The antibody Fv covered one side of an N-acetyltransferase from Bacillota: the N-terminal strand, the loop and helix that follow it, and a neighboring turn between two strands. All structures and effects described here were computed, and none was confirmed by experiment.

Target sequence: MIRKIEKDDKELFLRLTRAFYASPAVLHSVPDSYHTAVFEEMMRSDVYAEGYFLLADDGTVSGYALLAKTYSHEAGGLVVWIEEIYTAPEARGKGLGSEFFTFLEKRYGGVARRLRLETEPENERAEALYRRLGFEALGYRPFYKELNCDERNV

Starting design: VH: EVKLVESGGGLVQPGGSLRLACATSGFDFSEKMMSWVRQPPGKALEWLGFITDEENDDTTEYSASVKGRFTISRDNSQSSLYLQMNTLRAEDSATYYCARLIVDSGGPNSYWGQGTLVTVSA VL: DIVMTQSPSSLAVSAGEKVTMNCKSSQSLFKKLIDVNLLAWYQQKPGQSPKLLIYWASNRASGVPDRFTGSGSGTDFALTISSVQAEDLAVYYCKQSYSRPTFGGGTKLEIK

This is the structural model for those sequences.
């Protein structure tokens, strides 16, 4: 089952994101305030970010997923990025990931022009799954530059 | 303000049926999972089941004590939750509460109605 | 289903006294994924619906006085009221949400 993260879920969300960022799947920690900041942004608006809990059949929490939204001239509209998918080790192999992709196609199939995600080049299993789900590789190289938040307060 | 109001309780014969309703306000009902809980007179609370939200196709799960006899449903356009109770037994006599319980984590929000009394007797 | 056993079934104390009531589960309520015990305490005053007091074994719900303290882990939990007030007359229930929710039989608190 897939449930949208709501205002009353703050403590649950923070525990899940801390668990994910402490896991072997994440190479770099982030300041704890970043978990709070993304939660507050999702509660303020769904324009930039949305979050979902991944639930077992008995309704118990088994993981979460985060989406980011952009508008793309090349895609001709809204693009939904699957930023994070985290499932507890004991919940893996039970179809929760595939259930989440099905949910996204139902939710965004008439609204968004494109779903996007990124995976490490060496992750052949993830790439095989995404191709089976209908994803194709893009030929662009991603780049980033850190900006100083303190200069924005001027 | 979150508000939950149950109705439809009353006296019914064994083997009979009742339909309980829960009118809700003060929250986005279509996005909330809902539960029914009952309390027999002088006894402990018993969770009966839950219904998911519109995004999860309003799927249901039930406790073993009522599975096959009770059906939880919702009308998202009227912000209303229902409990159809069939094949009623004396042990089904209780106050029935609708609740906005988050089963998945036991988190801080637990909203209950005032309850509606169901009495099953010959 | 997880069985919840509360003790004592009832107790009576004078206002201002400290009380402790216990809840035992038939299996551990510890959820490793989120590092919490999935146990809640509810207060039900006469003629009223249940009100959440404590969630995740030790977290007070909004608006709950700090005289209410939840403690314990695994299978053994307690609710403590440090200085009982007349308004605390109620039945107190524990509930697990580790799986399909189940409630304890309750502890009735009376004020002498």
């Amino acid at each position: 089952m897939i449930r949208k993260i709501e205002k009353d879920d703050k403590e649950l969300f923070l525990r899940l994101t801390r668990a994910f960022y402490a896991s072997p799947a994440v190479l770099h920690s982030v300041p704890d305030s970043y978990h709070t900041a993304v939660f507050e942004e999702m509660m303020r608006s769904d324009v930039y970010a949305e979050g979902y809990f991944l639930l077992a059949d008995d309704g118990t929490v088994s993981g979460y997923a985060l989406l980011a939204k952009t508008y793309s001239h090349e895609a001709g509209g809204l693009v939904v990025w699957i930023e994070e998918i985290y499932t507890a080790p004991e919940a893996r192999g039970k179809g929760l990931g595939s259930e989440f992709f099905t949910f996204l196609e139902k939710r965004y199939g008439g609204v968004a022009r494109r779903l996007r995600l990124e995976t490490e080049p060496e992750n052949e299993r993830a790439e095989a799954l995404y191709r089976r789900l209908g994803f194709e590789a893009l030929g662009y190289r991603p780049f980033y530059k850190e900006l100083n938040c303190d200069e924005r307060n001027v | 303000e979150v508000k939950l109001v149950e109705s439809g309780g009353g006296l019914v014969q064994p083997g009979g049926s009742l339909r309980l309703a829960c009118a809700t306000s003060g929250f986005d009902f279509s996005e909330k999972m809902m539960s029914w809980v009952r309390q027999p007179p002088g006894k402990a609370l018993e969770w009966l089941g839950f219904i998911t939200d519109e995004e999860n196709d309003d799927t249901t799960e039930y406790s073993a004590s009522v599975k096959g006899r009770f059906t939880i449903s919702r009308d998202n356009s009227q912000s209303s939750l229902y409990l159809q109770m069939n094949t009623l037994r004396a042990e089904d006599s209780a106050t029935y509460y609708c609740a906005r319980l988050i089963v998945d984590s036991g988190g801080p929000n637990s909203y209950w109605g005032q309850g509606t009394l169901v009495t099953v007797s010959a | 289903d997880i069985v919840m056993t509360q003790s004592p079934s009832s107790l009576a104390v004078s206002a201002g006294e400290k009380v402790t009531m216990n809840c035992k589960s038939s299996q551990s309520l510890f959820k490793k994924l989120i590092d919490v015990n999935l146990l809640a305490w509810y207060q039900q005053k006469p003629g009223q619906s249940p009100k959440l007091l404590i969630y995740w074994a030790s977290n007070r719900a909004s608006g709950v006085p700090d005289r209410f303290t939840g403690s314990g882990s695994g299978t053994d939990f307690a609710l403590t009221i440090s200085s009982v007030q007349a308004e605390d007359l109620a039945v107190y229930y524990c509930k697990q949400s580790y799986s399909r929710p189940t409630f304890g039989g309750g502890t009735k608190l009376e004020i002498k």

Binder residues are marked HC (heavy chain) or LC (light chain) and numbered sequentially along each chain. Residues without a chain label belong to the target.

The first step was HC p.Asp104Tyr in CDR-H3. The aspartate formed a salt bridge with Arg3, lay against Leu55, Thr60 and Val61, and made backbone hydrogen bonds with Gly59 and Val61. Predicted affinity decreased sharply, and the starting sequence remained the working design. The variant could not be placed reliably on the target, perhaps because a bulky ring did not fit where the backbones met.

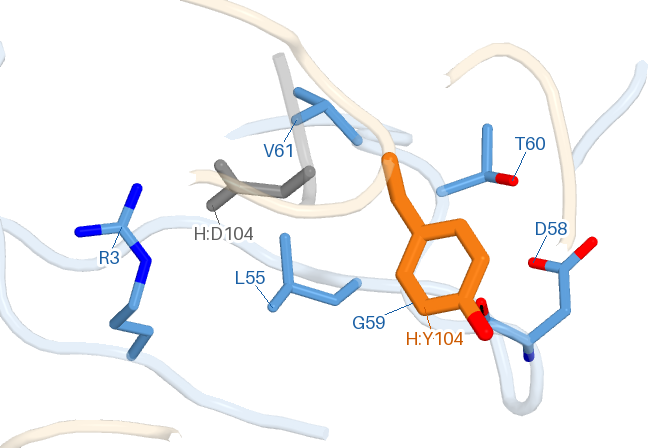
HC p.Asp104Tyr beside Arg3, Leu55, Gly59, Thr60 and Val61, with the old side chain gray, the new one orange and target residues blue. In every panel, a dashed line is a polar contact in that particular model; the text follows the consensus of the predictions, so the two can differ.

Next came HC p.Val103Thr, at a CDR-H3 valine that only grazed Asp58 and Gly59. Predicted affinity was essentially unchanged, and the valine stayed. Threonine still brushed Gly59, suggesting that a hydroxyl made little difference in so loose a contact.

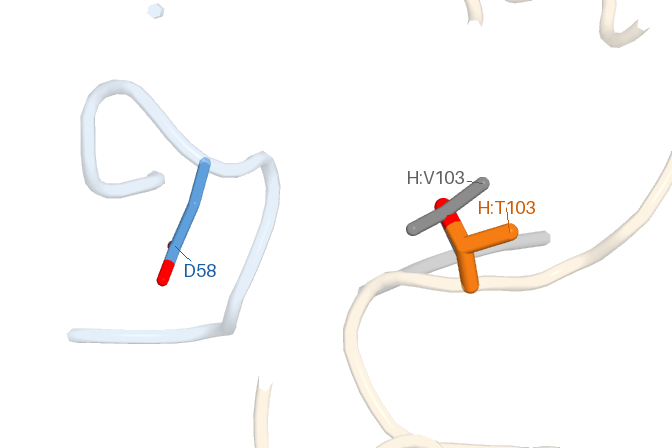
HC p.Val103Thr near Asp58.

The third step paired HC p.Ile102Phe in CDR-H3 with LC p.Lys31Tyr in CDR-L1. The isoleucine had marginal contact with Arg3, while the lysine hydrogen-bonded to the Val61 backbone. The pair was predicted to weaken binding and was dropped. HC Phe102 just reached Asp9, and LC Tyr31 kept the hydrogen bond while resting on Thr60 and Val61. Elsewhere, LC Tyr55 lost its packing against Glu11. These contacts did not show which substitution was responsible.

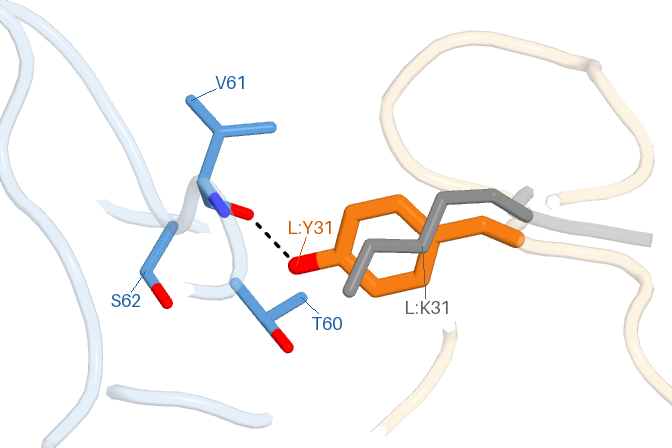
LC p.Lys31Tyr beside Thr60, Val61 and Ser62.

LC p.Ile34Phe replaced a CDR-L1 isoleucine that sat against Leu12, Arg15 and Leu16 on the helix and hydrogen-bonded to Arg15 through its backbone. A large decrease in predicted affinity ruled it out. No dependable complex emerged, so this patch probably required a particular shape as well as hydrophobicity.

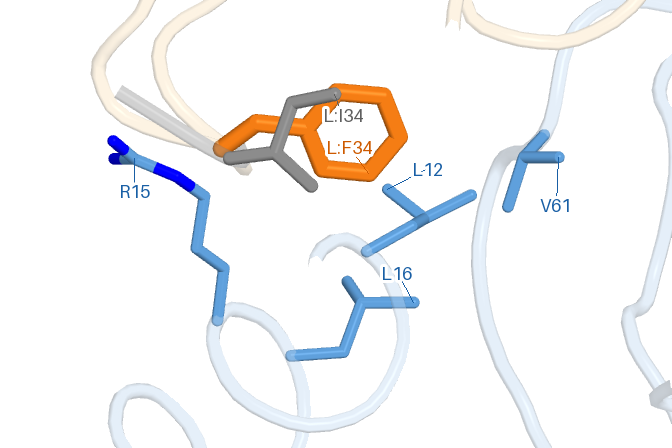
LC p.Ile34Phe among Leu12, Arg15, Leu16 and Val61.

In CDR-H2, HC p.Asn56Gly removed an asparagine that hydrogen-bonded to the Ile2 backbone. This was predicted to strengthen binding, and the variant became the working design. Glycine bonded to Ile2 backbone to backbone. HC Asp53 gained packing on Arg3 and a hydrogen bond to the Lys4 backbone, and HC Phe50 reached Gly59. Meanwhile, HC Asp104 lost its salt bridge and HC Ser105 left Leu12. Removing the side chain probably let the loop settle closer to the N-terminal strand.

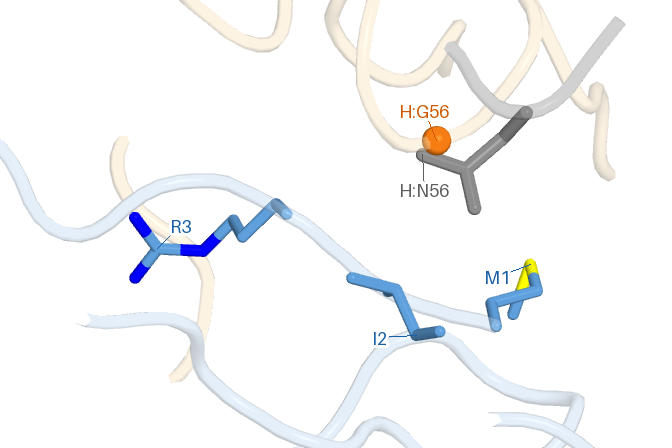
HC p.Asn56Gly beside Met1, Ile2 and Arg3.

The following step combined HC p.Gly56Leu, at that backbone contact with Ile2, and LC p.Tyr55Asn, at a framework tyrosine that hydrogen-bonded to Glu11. Predicted affinity fell steeply, and neither was kept. The variant had no trustworthy binding orientation. Leucine may have crowded the strand, although the two effects could not be separated.

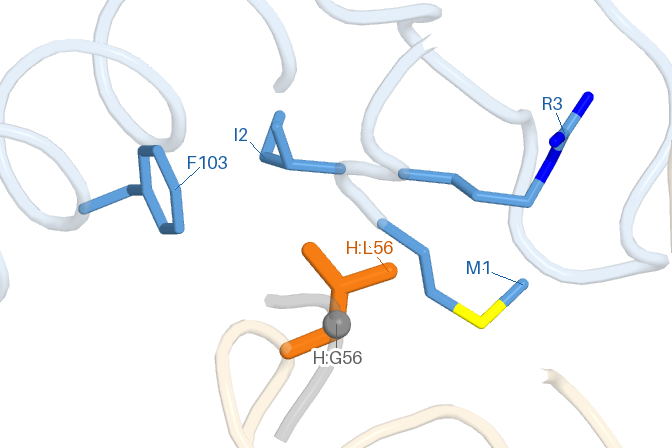
HC p.Gly56Leu near Met1, Ile2, Arg3 and Phe103.

HC p.Val103Ile enlarged the valine, which now rested on Gly59 and Thr60. Binding was predicted to stay about the same, so the working design stood. Isoleucine packed only against Gly59, and its extra carbon apparently added little.

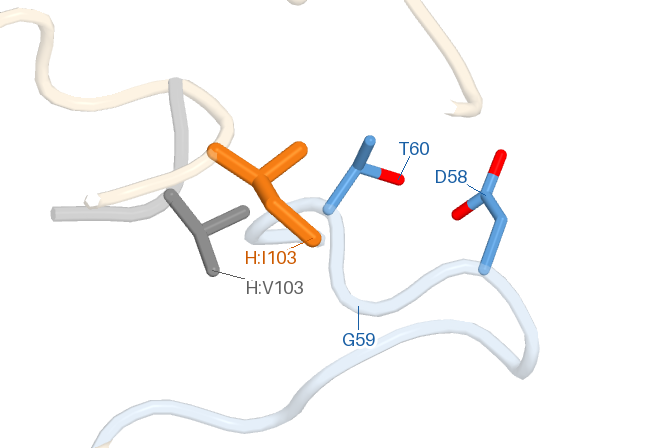
HC p.Val103Ile beside Asp58, Gly59 and Thr60.

HC p.Ile102Leu reshaped a side chain that by then lay against Asp8. It left predicted affinity roughly level and was not adopted. Leucine scarcely touched Arg3, while HC Asp104 regained its contacts with Arg3 and Leu55, and HC Ser105 returned to Leu12. The loop seemed to have alternative arrangements of similar merit.

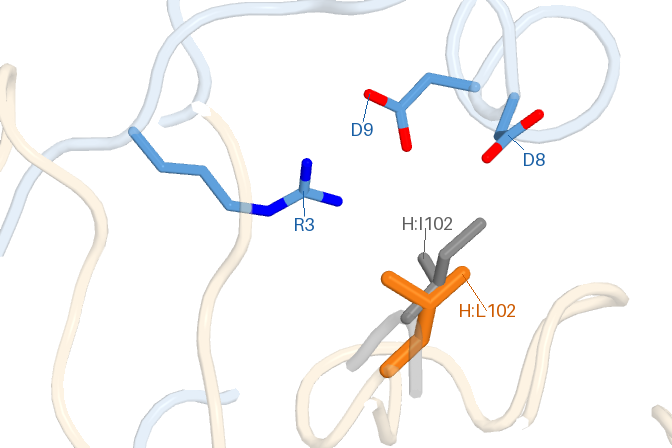
HC p.Ile102Leu near Arg3, Asp8 and Asp9.

HC p.Phe50His altered the CDR-H2 ring that covered Met1, Asp58 and Gly59. The substitution was predicted to weaken binding severely and was discarded. The complex could not be modelled with confidence. The smaller, more polar histidine was plausibly a poor partner for the methionine.

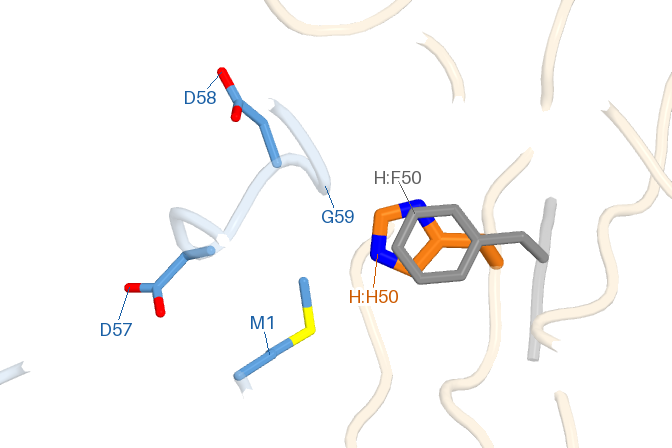
HC p.Phe50His beside Met1, Asp57, Asp58 and Gly59.

LC p.Ile34Arg changed the isoleucine seated on Leu12, Arg15 and Leu16. Predicted affinity dropped greatly, and the isoleucine was retained. Again no reliable placement was found. Arginine would have brought a long, charged chain onto the leucines and next to the positive Arg15. Together with the phenylalanine result, this suggested a need for a compact aliphatic residue.

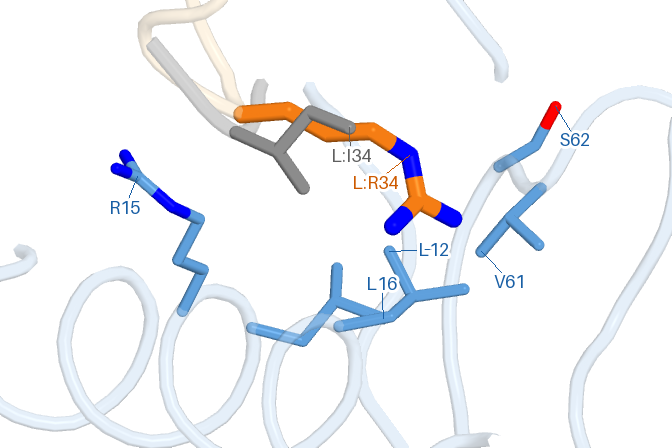
LC p.Ile34Arg overlaid on the earlier design's pose, with Leu12, Arg15, Leu16 and Val61.

HC p.Glu55Tyr exchanged a CDR-H2 glutamate that packed against Lys4 and Tyr52 and formed a salt bridge with Arg107. Predicted affinity increased, and the tyrosine joined the working design. It kept the contacts with Lys4 and Tyr52 and added Phe103. Packing among these aromatic residues likely outweighed the lost charge pair.

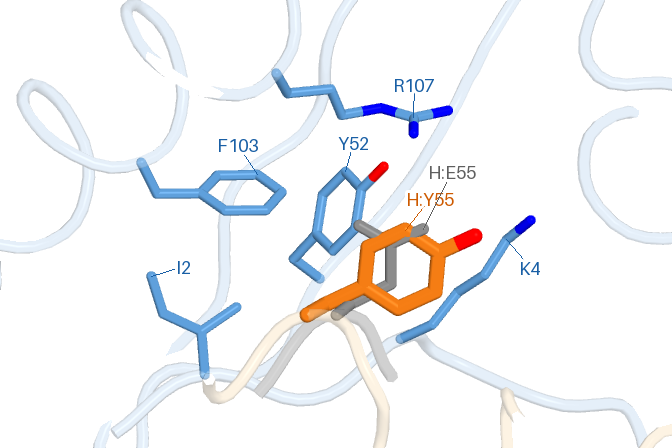
HC p.Glu55Tyr among Lys4, Tyr52, Phe103 and Arg107.

HC p.Gly107Glu added a side chain at a CDR-H3 position without persistent target contact. Predicted affinity hardly moved, and the glycine remained. Glutamate lay against Asp8, where repulsion between like charges may have offset the added contact.

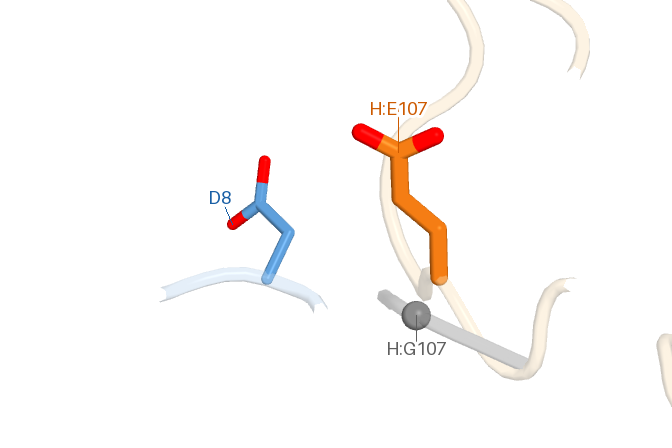
HC p.Gly107Glu near Asp8.

HC p.Val103Ile was then combined with LC p.Tyr55Thr. The valine had rested on Gly59 and Thr60, and the tyrosine had packed against Glu11 and hydrogen-bonded to it. The combination was predicted to strengthen binding, and both were carried forward. HC Ile103 lay on Thr60, while LC Thr55 had no lasting target contact. HC Ser105 gained a hydrogen bond to the Asp8 backbone, and HC Met33 left Arg3. The isoleucine alone had been neutral in an earlier background, which pointed to the threonine or the pairing, but the threonine was never tested alone.

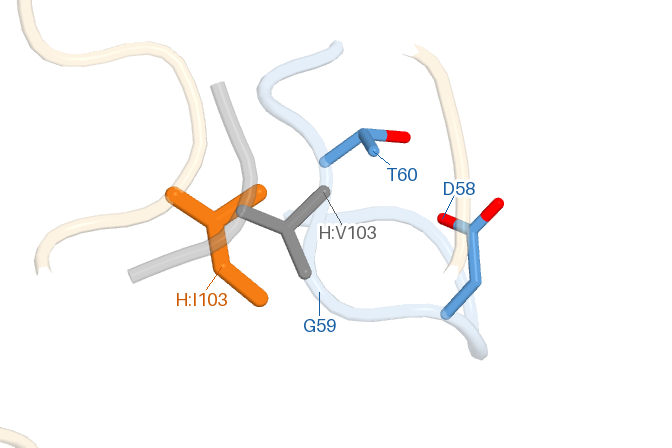
HC p.Val103Ile beside Asp58, Gly59 and Thr60.

HC p.Gly56Arg placed a long side chain at the glycine bonded to the Ile2 backbone. It was predicted to weaken binding greatly and was rejected. No credible complex was obtained. Asparagine had been accommodated here and glycine preferred, so limited room beside the strand was a likely cause, possibly compounded by the nearby positive Arg3 and Lys4.

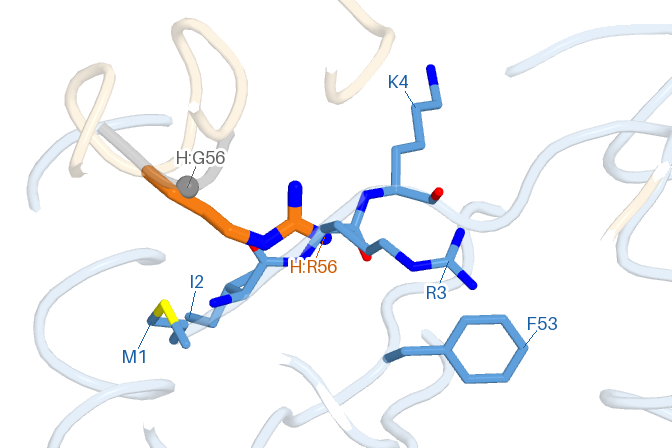
HC p.Gly56Arg overlaid on the earlier design's pose, with Met1, Ile2, Arg3, Lys4 and Phe53.

The best design carried HC p.Glu55Tyr, HC p.Asn56Gly, HC p.Val103Ile and LC p.Tyr55Thr. Its interface was modelled with confidence, and its predicted affinity was far above that of the start.

Final design: VH: EVKLVESGGGLVQPGGSLRLACATSGFDFSEKMMSWVRQPPGKALEWLGFITDEYGDDTTEYSASVKGRFTISRDNSQSSLYLQMNTLRAEDSATYYCARLIIDSGGPNSYWGQGTLVTVSA VL: DIVMTQSPSSLAVSAGEKVTMNCKSSQSLFKKLIDVNLLAWYQQKPGQSPKLLITWASNRASGVPDRFTGSGSGTDFALTISSVQAEDLAVYYCKQSYSRPTFGGGTKLEIK

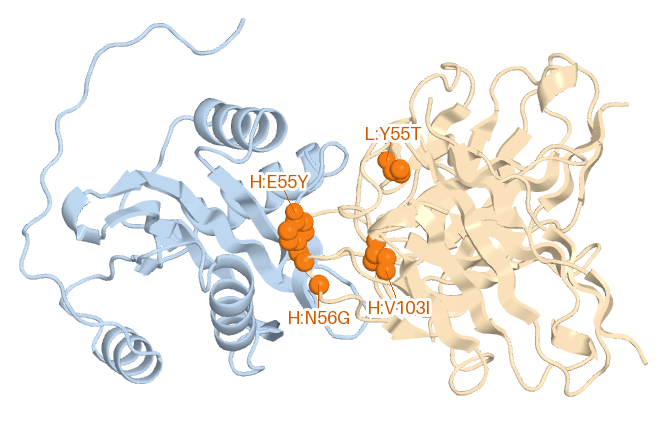
The final complex, with the target pale blue, the binder pale orange and side chains that differ from the start as orange spheres.

Around the N-terminal strand, the predictions favored glycine at HC 56 for backbone pairing with Ile2, phenylalanine at HC 50 over Met1, and tyrosine at HC 55 against Lys4, Tyr52 and Phe103. At the turn, they favored the small HC Asp104 against Thr60 and Val61, even without its salt bridge. On the helix, they favored the aliphatic LC Ile34 on Leu12, Arg15 and Leu16, flanked by LC Leu33 and LC Trp56, which were never varied. HC 102, HC 103 and HC 107 tolerated the single substitutions tried, and the bond from LC Tyr55 to Glu11 was dispensable. The predictions argued against bulky side chains at HC 56 or HC 104, histidine at HC 50, and an aromatic or positively charged residue at LC 34.